Scientist: A helical glutamate on the sulfur reduction protein DsrE lies where all three CDR loops of this nanobody meet. What surrounds it?

The target sequence is: MSRYLVVASRDIAEYKGGDSLFDLSESLGKNQGNVFLFLVENGVLCARENSHFSSRMTDLASVGIQILADDVSCRARGIRRLTPGVHFSGMDELADAIGLGFDNIYWY

The starting nanobody is: QVQLVESGGGVVQPGRSLRLSCAASGFTESIRKAGWYRQAPGKQRELVASIYIALGVINYADSVKGRFTISRDNSKNTMYLQMNSLKPEDTAVYYCATKERSYLTGTDSDHWGQGTQVTVSS

Modelled complex:
């Protein structure tokens, strides 16, 4: 089973490619294997509880995409609660996971 | 107070199997990593198998890869180590360990069980 990592660092609300990020992640999850969507920096903003994107994020989680938000980035932005289906993680955990390998890594 | 209780150790002949269990309780934060470590007499404690919970990454020591399997039963808050094709060099005290993280503060806390003896000899 293929393992894909999508790292998103930009606020998708201010960025034309944001819908493409979610669409790519969904397509990979349905057809290609395990997808981890890792949100860092301003990328965590969409994962706030009750954000404009909460419904889309929940839908992605429902098709098996593992959505993770960097804890340092969240703390820096006052984010204490995440949308259901999104879980806290950290850059140290991501670094260890990259060391064990992904079939492809997409950086946004 | 965090408690980790290992069970399932014993004395077995080479080639046989054992299943270790680690019952966990008392956590107040998220468990970010869980695993099994072992220490043979006169040697340093070494990683046997671990899992990062959020990323689902499993790591095995080369010496046990293909023979041992780590798994979790979240409904029982229990971690397992299935040990097949046991060898005399697997003889050690086996420890269950977890790392708890407060993602709101970034603080990690390490927790260890008291260990269970596994002896592989003819």
């Amino acid at each position: 089973m293929s393992r894909y990592l999508v790292v998103a660092s930009r606020d998708i609300a201010e960025y034309k490619g944001g819908d493409s990020l979610f669409d790519l992640s969904e397509s990979l999850g349905k057809n290609q294997g395990n997808v981890f969507l890792f949100l860092v920096e301003n990328g965590v903003l969409c994962a706030r509880e009750n954000s404009h994107f909460s419904s889309r994020m929940t839908d992605l989680a429902s098709v098996g995409i593992q959505i993770l938000a960097d804890d340092v980035s969240c703390r820096a932005r006052g984010i204490r609660r995440l949308t259901p289906g999104v879980h806290f993680s950290g850059m140290d955990e991501l670094a260890d996971a990259i060391g064990l390998g992904f079939d492809n890594i997409y950086w946004y | 107070q965090v408690q980790l209780v290992e069970s399932g150790g014993g004395v077995v002949q080479p080639g046989r199997s054992l299943r270790l269990s680690c019952a966990a309780s008392g956590f107040t934060e998220s468990i970010r990593k869980a695993g099994w470590y072992r220490q043979a007499p006169g040697k340093q404690r070494e990683l046997v198998a671990s899992i990062y919970i959020a990323l689902g990454v499993i790591n095995y020591a080369d010496s046990v890869k293909g023979r041992f399997t780590i798994s979790r039963d979240n409904s029982k808050n229990t971690m397992y180590l299935q040990m097949n094709s046991l060898k005399p060099e697997d003889t050690a005290v086996y420890y269950c360990a977890t790392k708890e993280r407060s993602y709101l503060t970034g603080t990690d806390s390490d927790h260890w069980g008291q260990g269970t003896q596994v002896t592989v000899s003819s």

Colleague: That is the target's Glu93, numbering sequentially along each chain rather than by an antibody scheme. The site also offers acidic Asp71, Asp92 and Asp96, basic Arg75 and Arg80, and nonpolar Phe36, Leu68, Phe88, Ala97 and Leu100. All the structures and binding effects here are computed predictions, not laboratory measurements.

Scientist: The first trial is G106D. The binder's Gly106, in CDR3, only grazes the target's Asp71 and Arg75. How does aspartate do?

Colleague: It scores far below the starting sequence, and the binder cannot be placed reliably. An added side chain may crowd the loop, and its charge could repel Asp71.

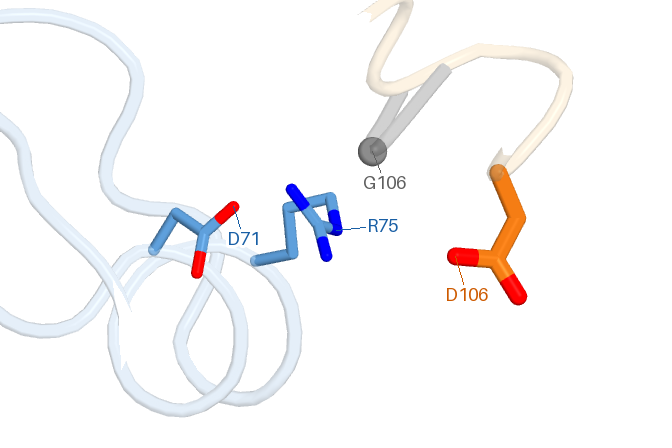
G106D laid onto the earlier pose, with the old residue in gray, the new one in orange, and target Asp71 and Arg75 in blue. Throughout, dashed lines are the polar contacts of just the one model drawn; the text counts only contacts that most of the models share.

Scientist: Next door, the binder's Thr105 brushes the target's Arg75. What about T105L?

Colleague: It ranks far worse than the parent sequence, meaning the best design so far. No dependable complex emerges, and such a light original contact does not explain the loss.

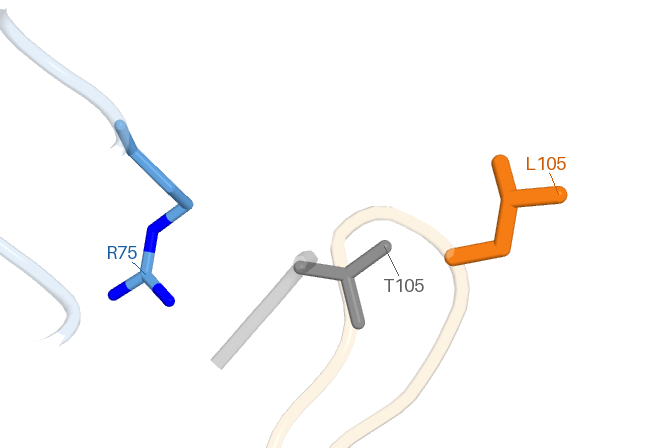
T105L laid onto the earlier pose, beside target Arg75.

Scientist: Arg101 in CDR3 forms salt bridges with the target's Asp71, Asp92 and Glu93. What does R101Y do?

Colleague: The calculation strongly disfavors it and leaves the docking uncertain. A neutral ring presumably cannot stand in for a positive charge among those carboxylates.

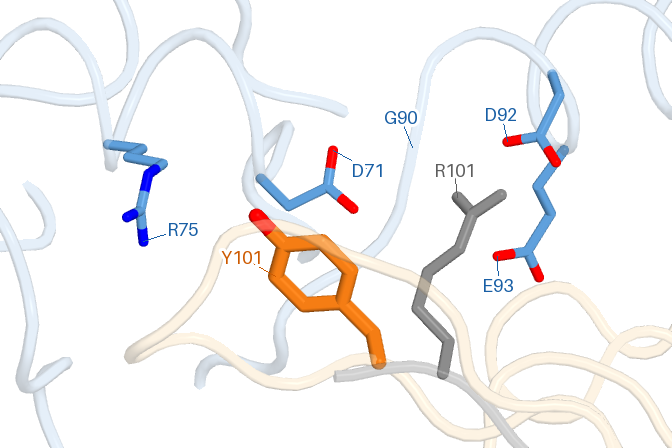
R101Y with target Asp71, Arg75, Asp92 and Glu93.

Scientist: The binder's Tyr103 rests against the target's Asp71, Phe88 and Ser89, hydrogen-bonds to Glu93, and has a backbone hydrogen bond with Arg75. How does Y103R fare?

Colleague: It comes out far behind in the prediction, with no trustworthy placement. Despite the nearby acids, flexible arginine probably fits this surface less well than a flat ring.

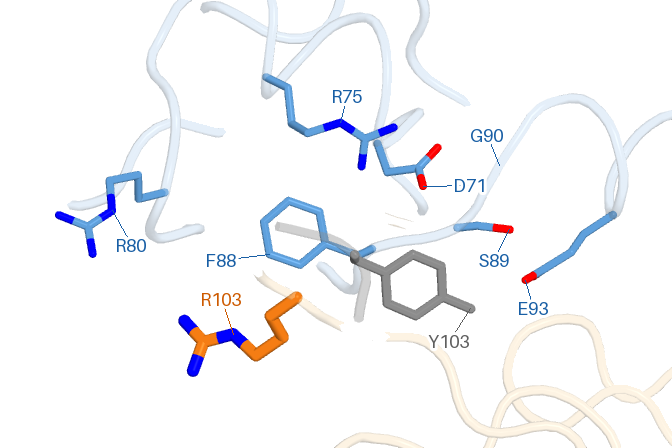
Y103R laid onto the earlier pose, near target Asp71, Arg75, Phe88 and Glu93.

Scientist: And T105Y, putting a ring where the binder's threonine skims the target's Arg75?

Colleague: That replacement is predicted to be strongly deleterious, and the binding geometry is unresolved. Leucine and tyrosine are both larger than threonine, so room may be limited.

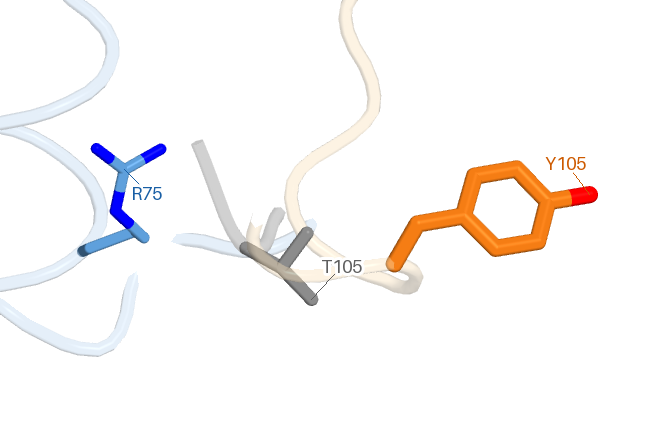
T105Y laid onto the earlier pose, next to target Arg75.

Scientist: Y103N puts a small amide in place of the binder's ring against the target's Asp71, Phe88 and Ser89. What happens?

Colleague: It scores far below the parent sequence, without a credible arrangement of the chains. Asparagine can hydrogen-bond, but is probably too short to cover that surface and reach the target's Glu93.

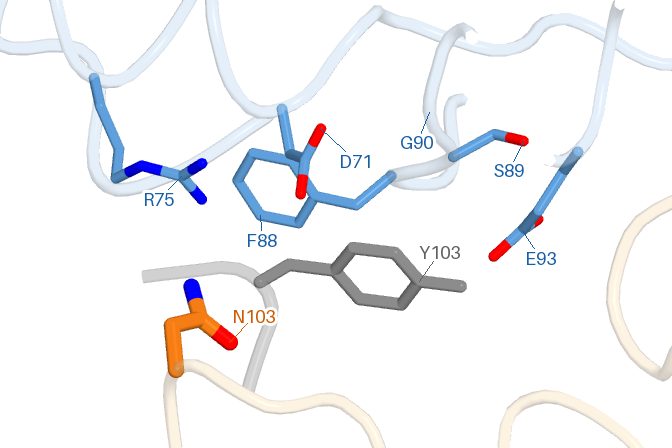
Y103N laid onto the earlier pose, with target Asp71, Phe88, Ser89 and Glu93.

Scientist: What about R101S, at the binder arginine that bridges the target's Asp71, Asp92 and Glu93?

Colleague: It ranks far worse, and the complex is uncertain. With both a large and a small neutral residue disfavored, arginine's charge and reach look important.

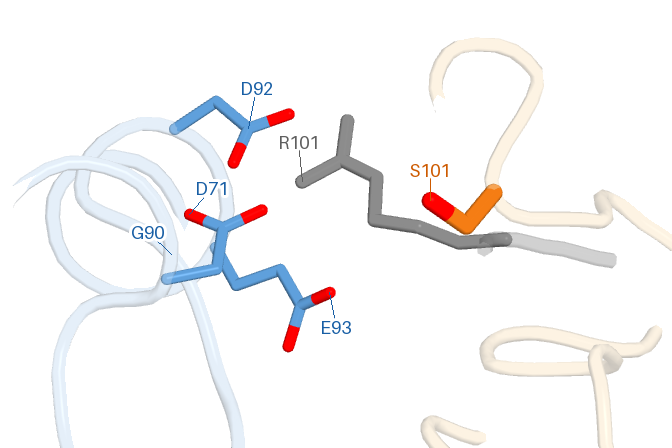
R101S laid onto the earlier pose, among target Asp71, Asp92 and Glu93.

Scientist: In CDR2, Ala54 makes only glancing contact with the target's Phe36, Gln66, Leu68, Phe88, Ser89 and Glu93. How does A54N compare?

Colleague: It scores above the parent sequence and is carried forward. Asn54 hydrogen-bonds to the backbone of the target's Phe88, which alanine's methyl group cannot do. That likely anchors a loosely seated part of the loop.

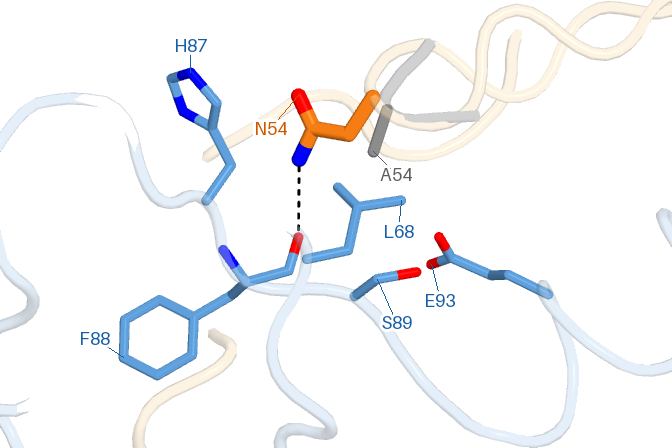
A54N with target Leu68, Phe88, Ser89 and Glu93.

Scientist: In this parent sequence, the binder's Gly106 just brushes the target's Arg75. What does G106W give?

Colleague: It ranks worse. Tryptophan lies against the target's Asp71, Cys74, Arg75 and Phe88, but the binder shifts. Its Val57 gains contact with target Asp96, and its Leu104 a backbone hydrogen bond with target Arg80. Meanwhile its Asn59 leaves target Leu100, its Arg101 loses the Asp92 salt bridge, and its Tyr103 loses the Arg75 backbone bond. Making room seems to cost more than it returns.

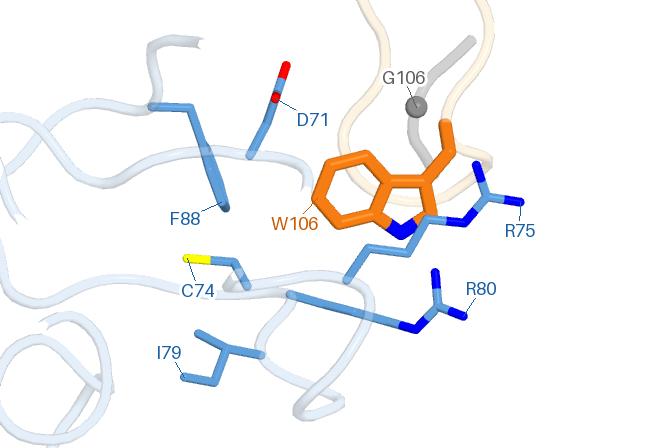
G106W with the old binder laid onto the new pose, near target Asp71, Cys74, Arg75 and Phe88.

Scientist: One trial combines V57W and Y103F. The binder's Val57 touches the target's Ala97 and Leu100, while its Tyr103 sits against Asp71, Phe88 and Ser89 and bonds to Glu93. What is the result?

Colleague: The pair is disfavored by the calculation. Trp57 adds contacts with the target's Arg3, Phe36 and Phe102. Phe103 keeps the Arg75 backbone bond and meets Asp71, Arg75, Arg80 and Phe88, but loses the Glu93 hydrogen bond. The missing hydroxyl may matter, though neither replacement is tested alone.

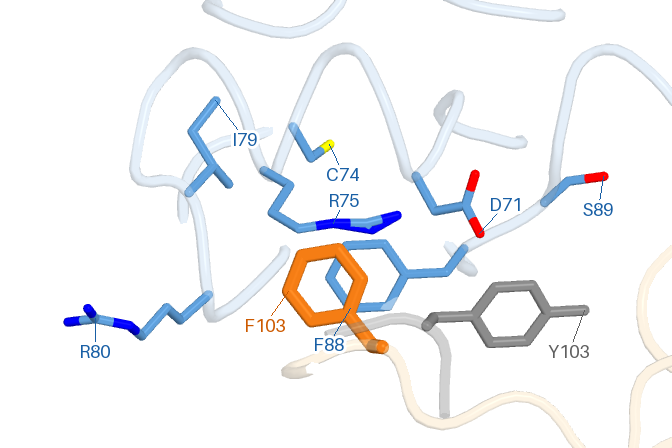
Y103F with target Asp71, Arg75, Arg80, Phe88 and Ser89.

Scientist: What about R101Y with G106R? The binder's Arg101 now pairs with the target's Asp71 and Asp92, and its Gly106 grazes Arg75.

Colleague: Together they come out far behind in the prediction, with no reliable docking. An arginine elsewhere in the loop apparently does not make up for losing Arg101.

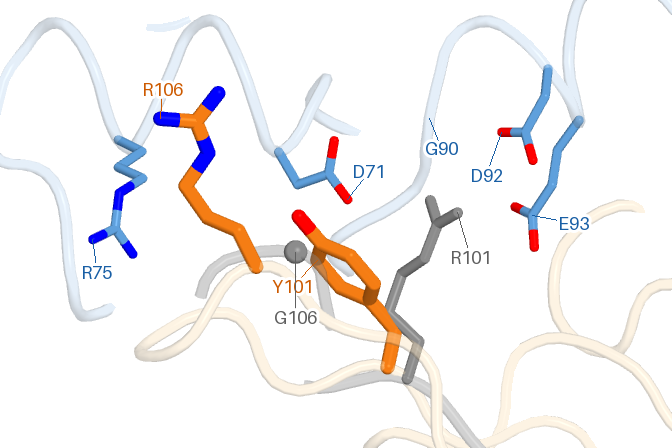
R101Y and G106R with target Asp71, Arg75, Asp92 and Glu93.

Scientist: How does T105F do, where the binder's threonine lightly meets the target's Arg75?

Colleague: It scores far below the parent sequence, and its placement is doubtful. As with leucine and tyrosine, the loop may need threonine's compact shape or its hydroxyl close to the backbone.

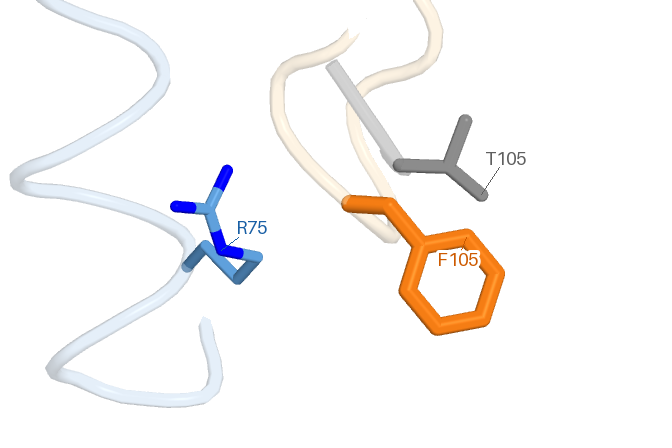
T105F beside target Arg75.

Scientist: The binder's Leu104 leans on the target's Arg80 and Phe88. What does L104E do?

Colleague: It is predicted to be deleterious. Glutamate forms a salt bridge with Arg80 but gives up Phe88, and the binder's Tyr103 loses contact with target Ser89. The charge pair probably does not repay the lost nonpolar contact.

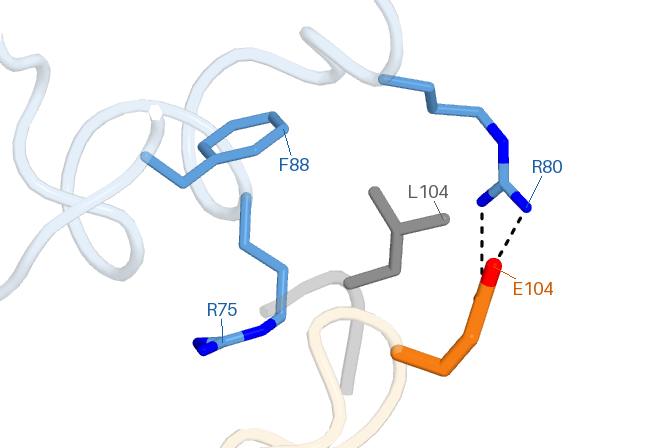
L104E with target Arg75, Arg80 and Phe88.

Scientist: And L104Y, replacing that same leucine against the target's Arg80 and Phe88?

Colleague: It ranks worse. Tyrosine keeps Arg80 but not Phe88. Both replacements lose that contact, suggesting that leucine's branched shape suits the spot.

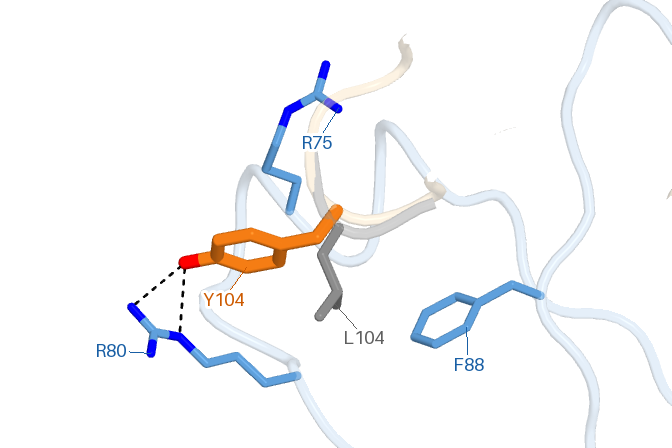
L104Y with target Arg75, Arg80 and Phe88.

Scientist: Back in CDR2, Leu55 sits against the target's Phe36, Leu68 and Glu93. How does L55Y fare?

Colleague: The calculation favors it, so it joins Asn54 in the parent sequence. Tyr55 keeps those contacts, reaches the target's Leu94 and Ala97, hydrogen-bonds to Ser89, and makes a backbone hydrogen bond with Arg3. The ring probably fills the nonpolar patch better while its hydroxyl finds a partner. Nearby, binder Asn54 gains a hydrogen bond to Glu93, binder Tyr52 trades Glu93 for Leu100, and binder Val57 loses Ala97.

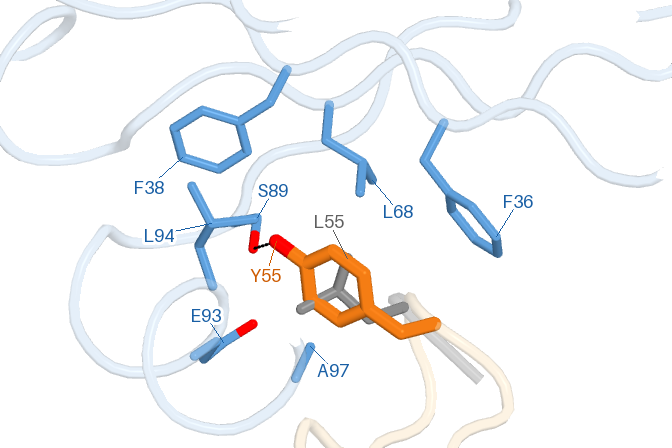
L55Y among target Phe36, Leu68, Ser89, Glu93, Leu94 and Ala97.

Scientist: The binder's Tyr52 now lies on the target's Asp96 and Leu100. What about Y52K?

Colleague: It comes out behind in the prediction. Lysine stays against Asp96 and forms a salt bridge there, and binder Val57 regains target Ala97, but position 52 loses Leu100. Nonpolar contact may be worth more here than charge pairing.

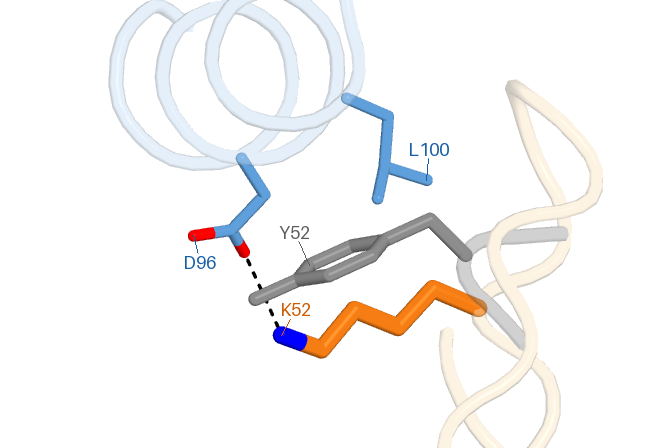
Y52K with target Asp96 and Leu100.

Scientist: Another trial pairs Y52L with G56Q. The binder's Tyr52 touches the target's Asp96 and Leu100, while its Gly56 has no consistent partner. How do they do?

Colleague: They rank better, and both enter the parent sequence. Leu52 nestles against the target's Asp96 and Ala97, and Gln56 skims Arg3 and Gln66. Leucine may fit the helix more snugly, but the credit cannot be divided between the replacements.

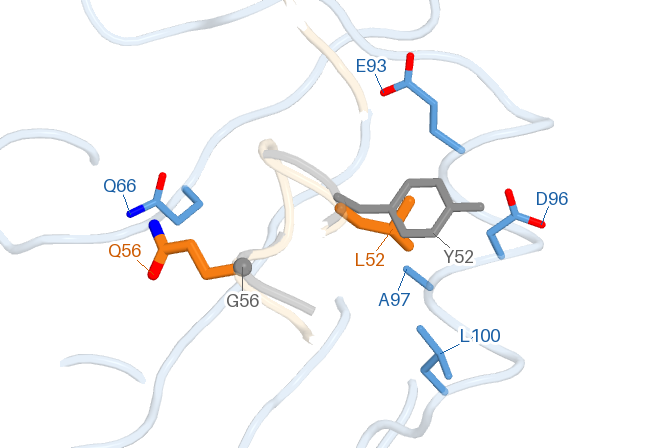
Y52L and G56Q with target Gln66, Asp96, Ala97 and Leu100.

Scientist: What does Y55E do? The binder's Tyr55 covers the target's Phe36, Leu68, Glu93, Leu94 and Ala97, with hydrogen bonds to Arg3 and Ser89.

Colleague: It scores far below the parent sequence. Glutamate keeps the hydrogen bonds but loses Phe36, Leu68 and Leu94, and brings negative charge beside Glu93. Binder Gln56 picks up Phe36, while binder Asn54 loses Leu68 and its Glu93 bond, and binder Val57 leaves Arg3. Repulsion and lost nonpolar contact probably both contribute.

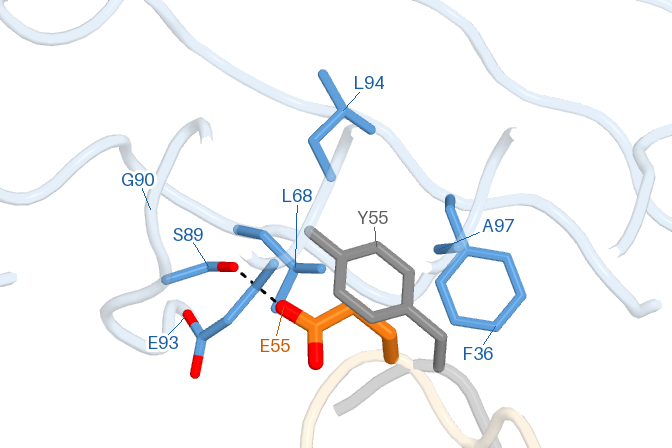
Y55E among target Phe36, Leu68, Ser89, Glu93 and Leu94.

Scientist: Which variant ranks best overall?

Colleague: The one carrying Y52L, A54N, L55Y and G56Q. It scores far above the start, and its interface is predicted with confidence.

Its sequence is: QVQLVESGGGVVQPGRSLRLSCAASGFTESIRKAGWYRQAPGKQRELVASILINYQVINYADSVKGRFTISRDNSKNTMYLQMNSLKPEDTAVYYCATKERSYLTGTDSDHWGQGTQVTVSS

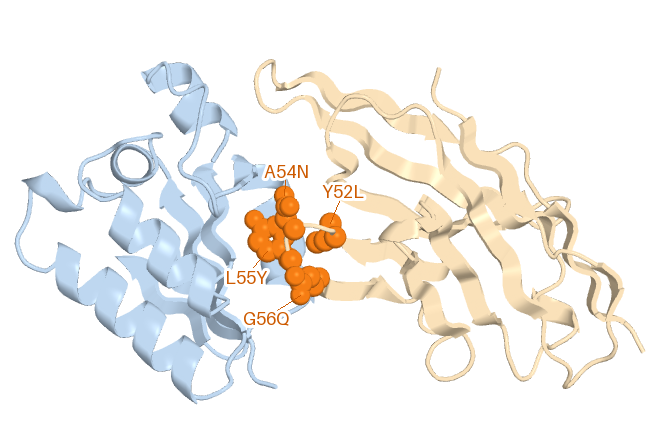
The whole final complex, with the target in pale blue, the binder in pale orange, and the side chains that differ from the start as orange spheres.

Scientist: So what does this target want from a binder?

Colleague: In CDR3, the predictions favor Arg101 reaching the target's Asp71 and Asp92, Tyr103 offering a ring to Phe88 and a hydroxyl to Glu93, and nonpolar Leu104 against Arg80 and Phe88. In CDR2, they favor Asn54 bonding to the Phe88 backbone, Tyr55 filling the Phe36 and Leu68 patch while bonding to Ser89, and Leu52 with Gln56 as a pair. The binder's Arg32 also bridges the target's Asp92 and Glu93, and its Val57 and Asn59 cover Leu100, though no trial isolates them.

The predictions argue against enlarging the binder's Thr105 or Gly106, removing the charge at 101 or the ring at 103, and placing an acid at 55 beside the target's Glu93. At binder positions 52 and 104, they favor keeping nonpolar contact over trading it for a salt bridge.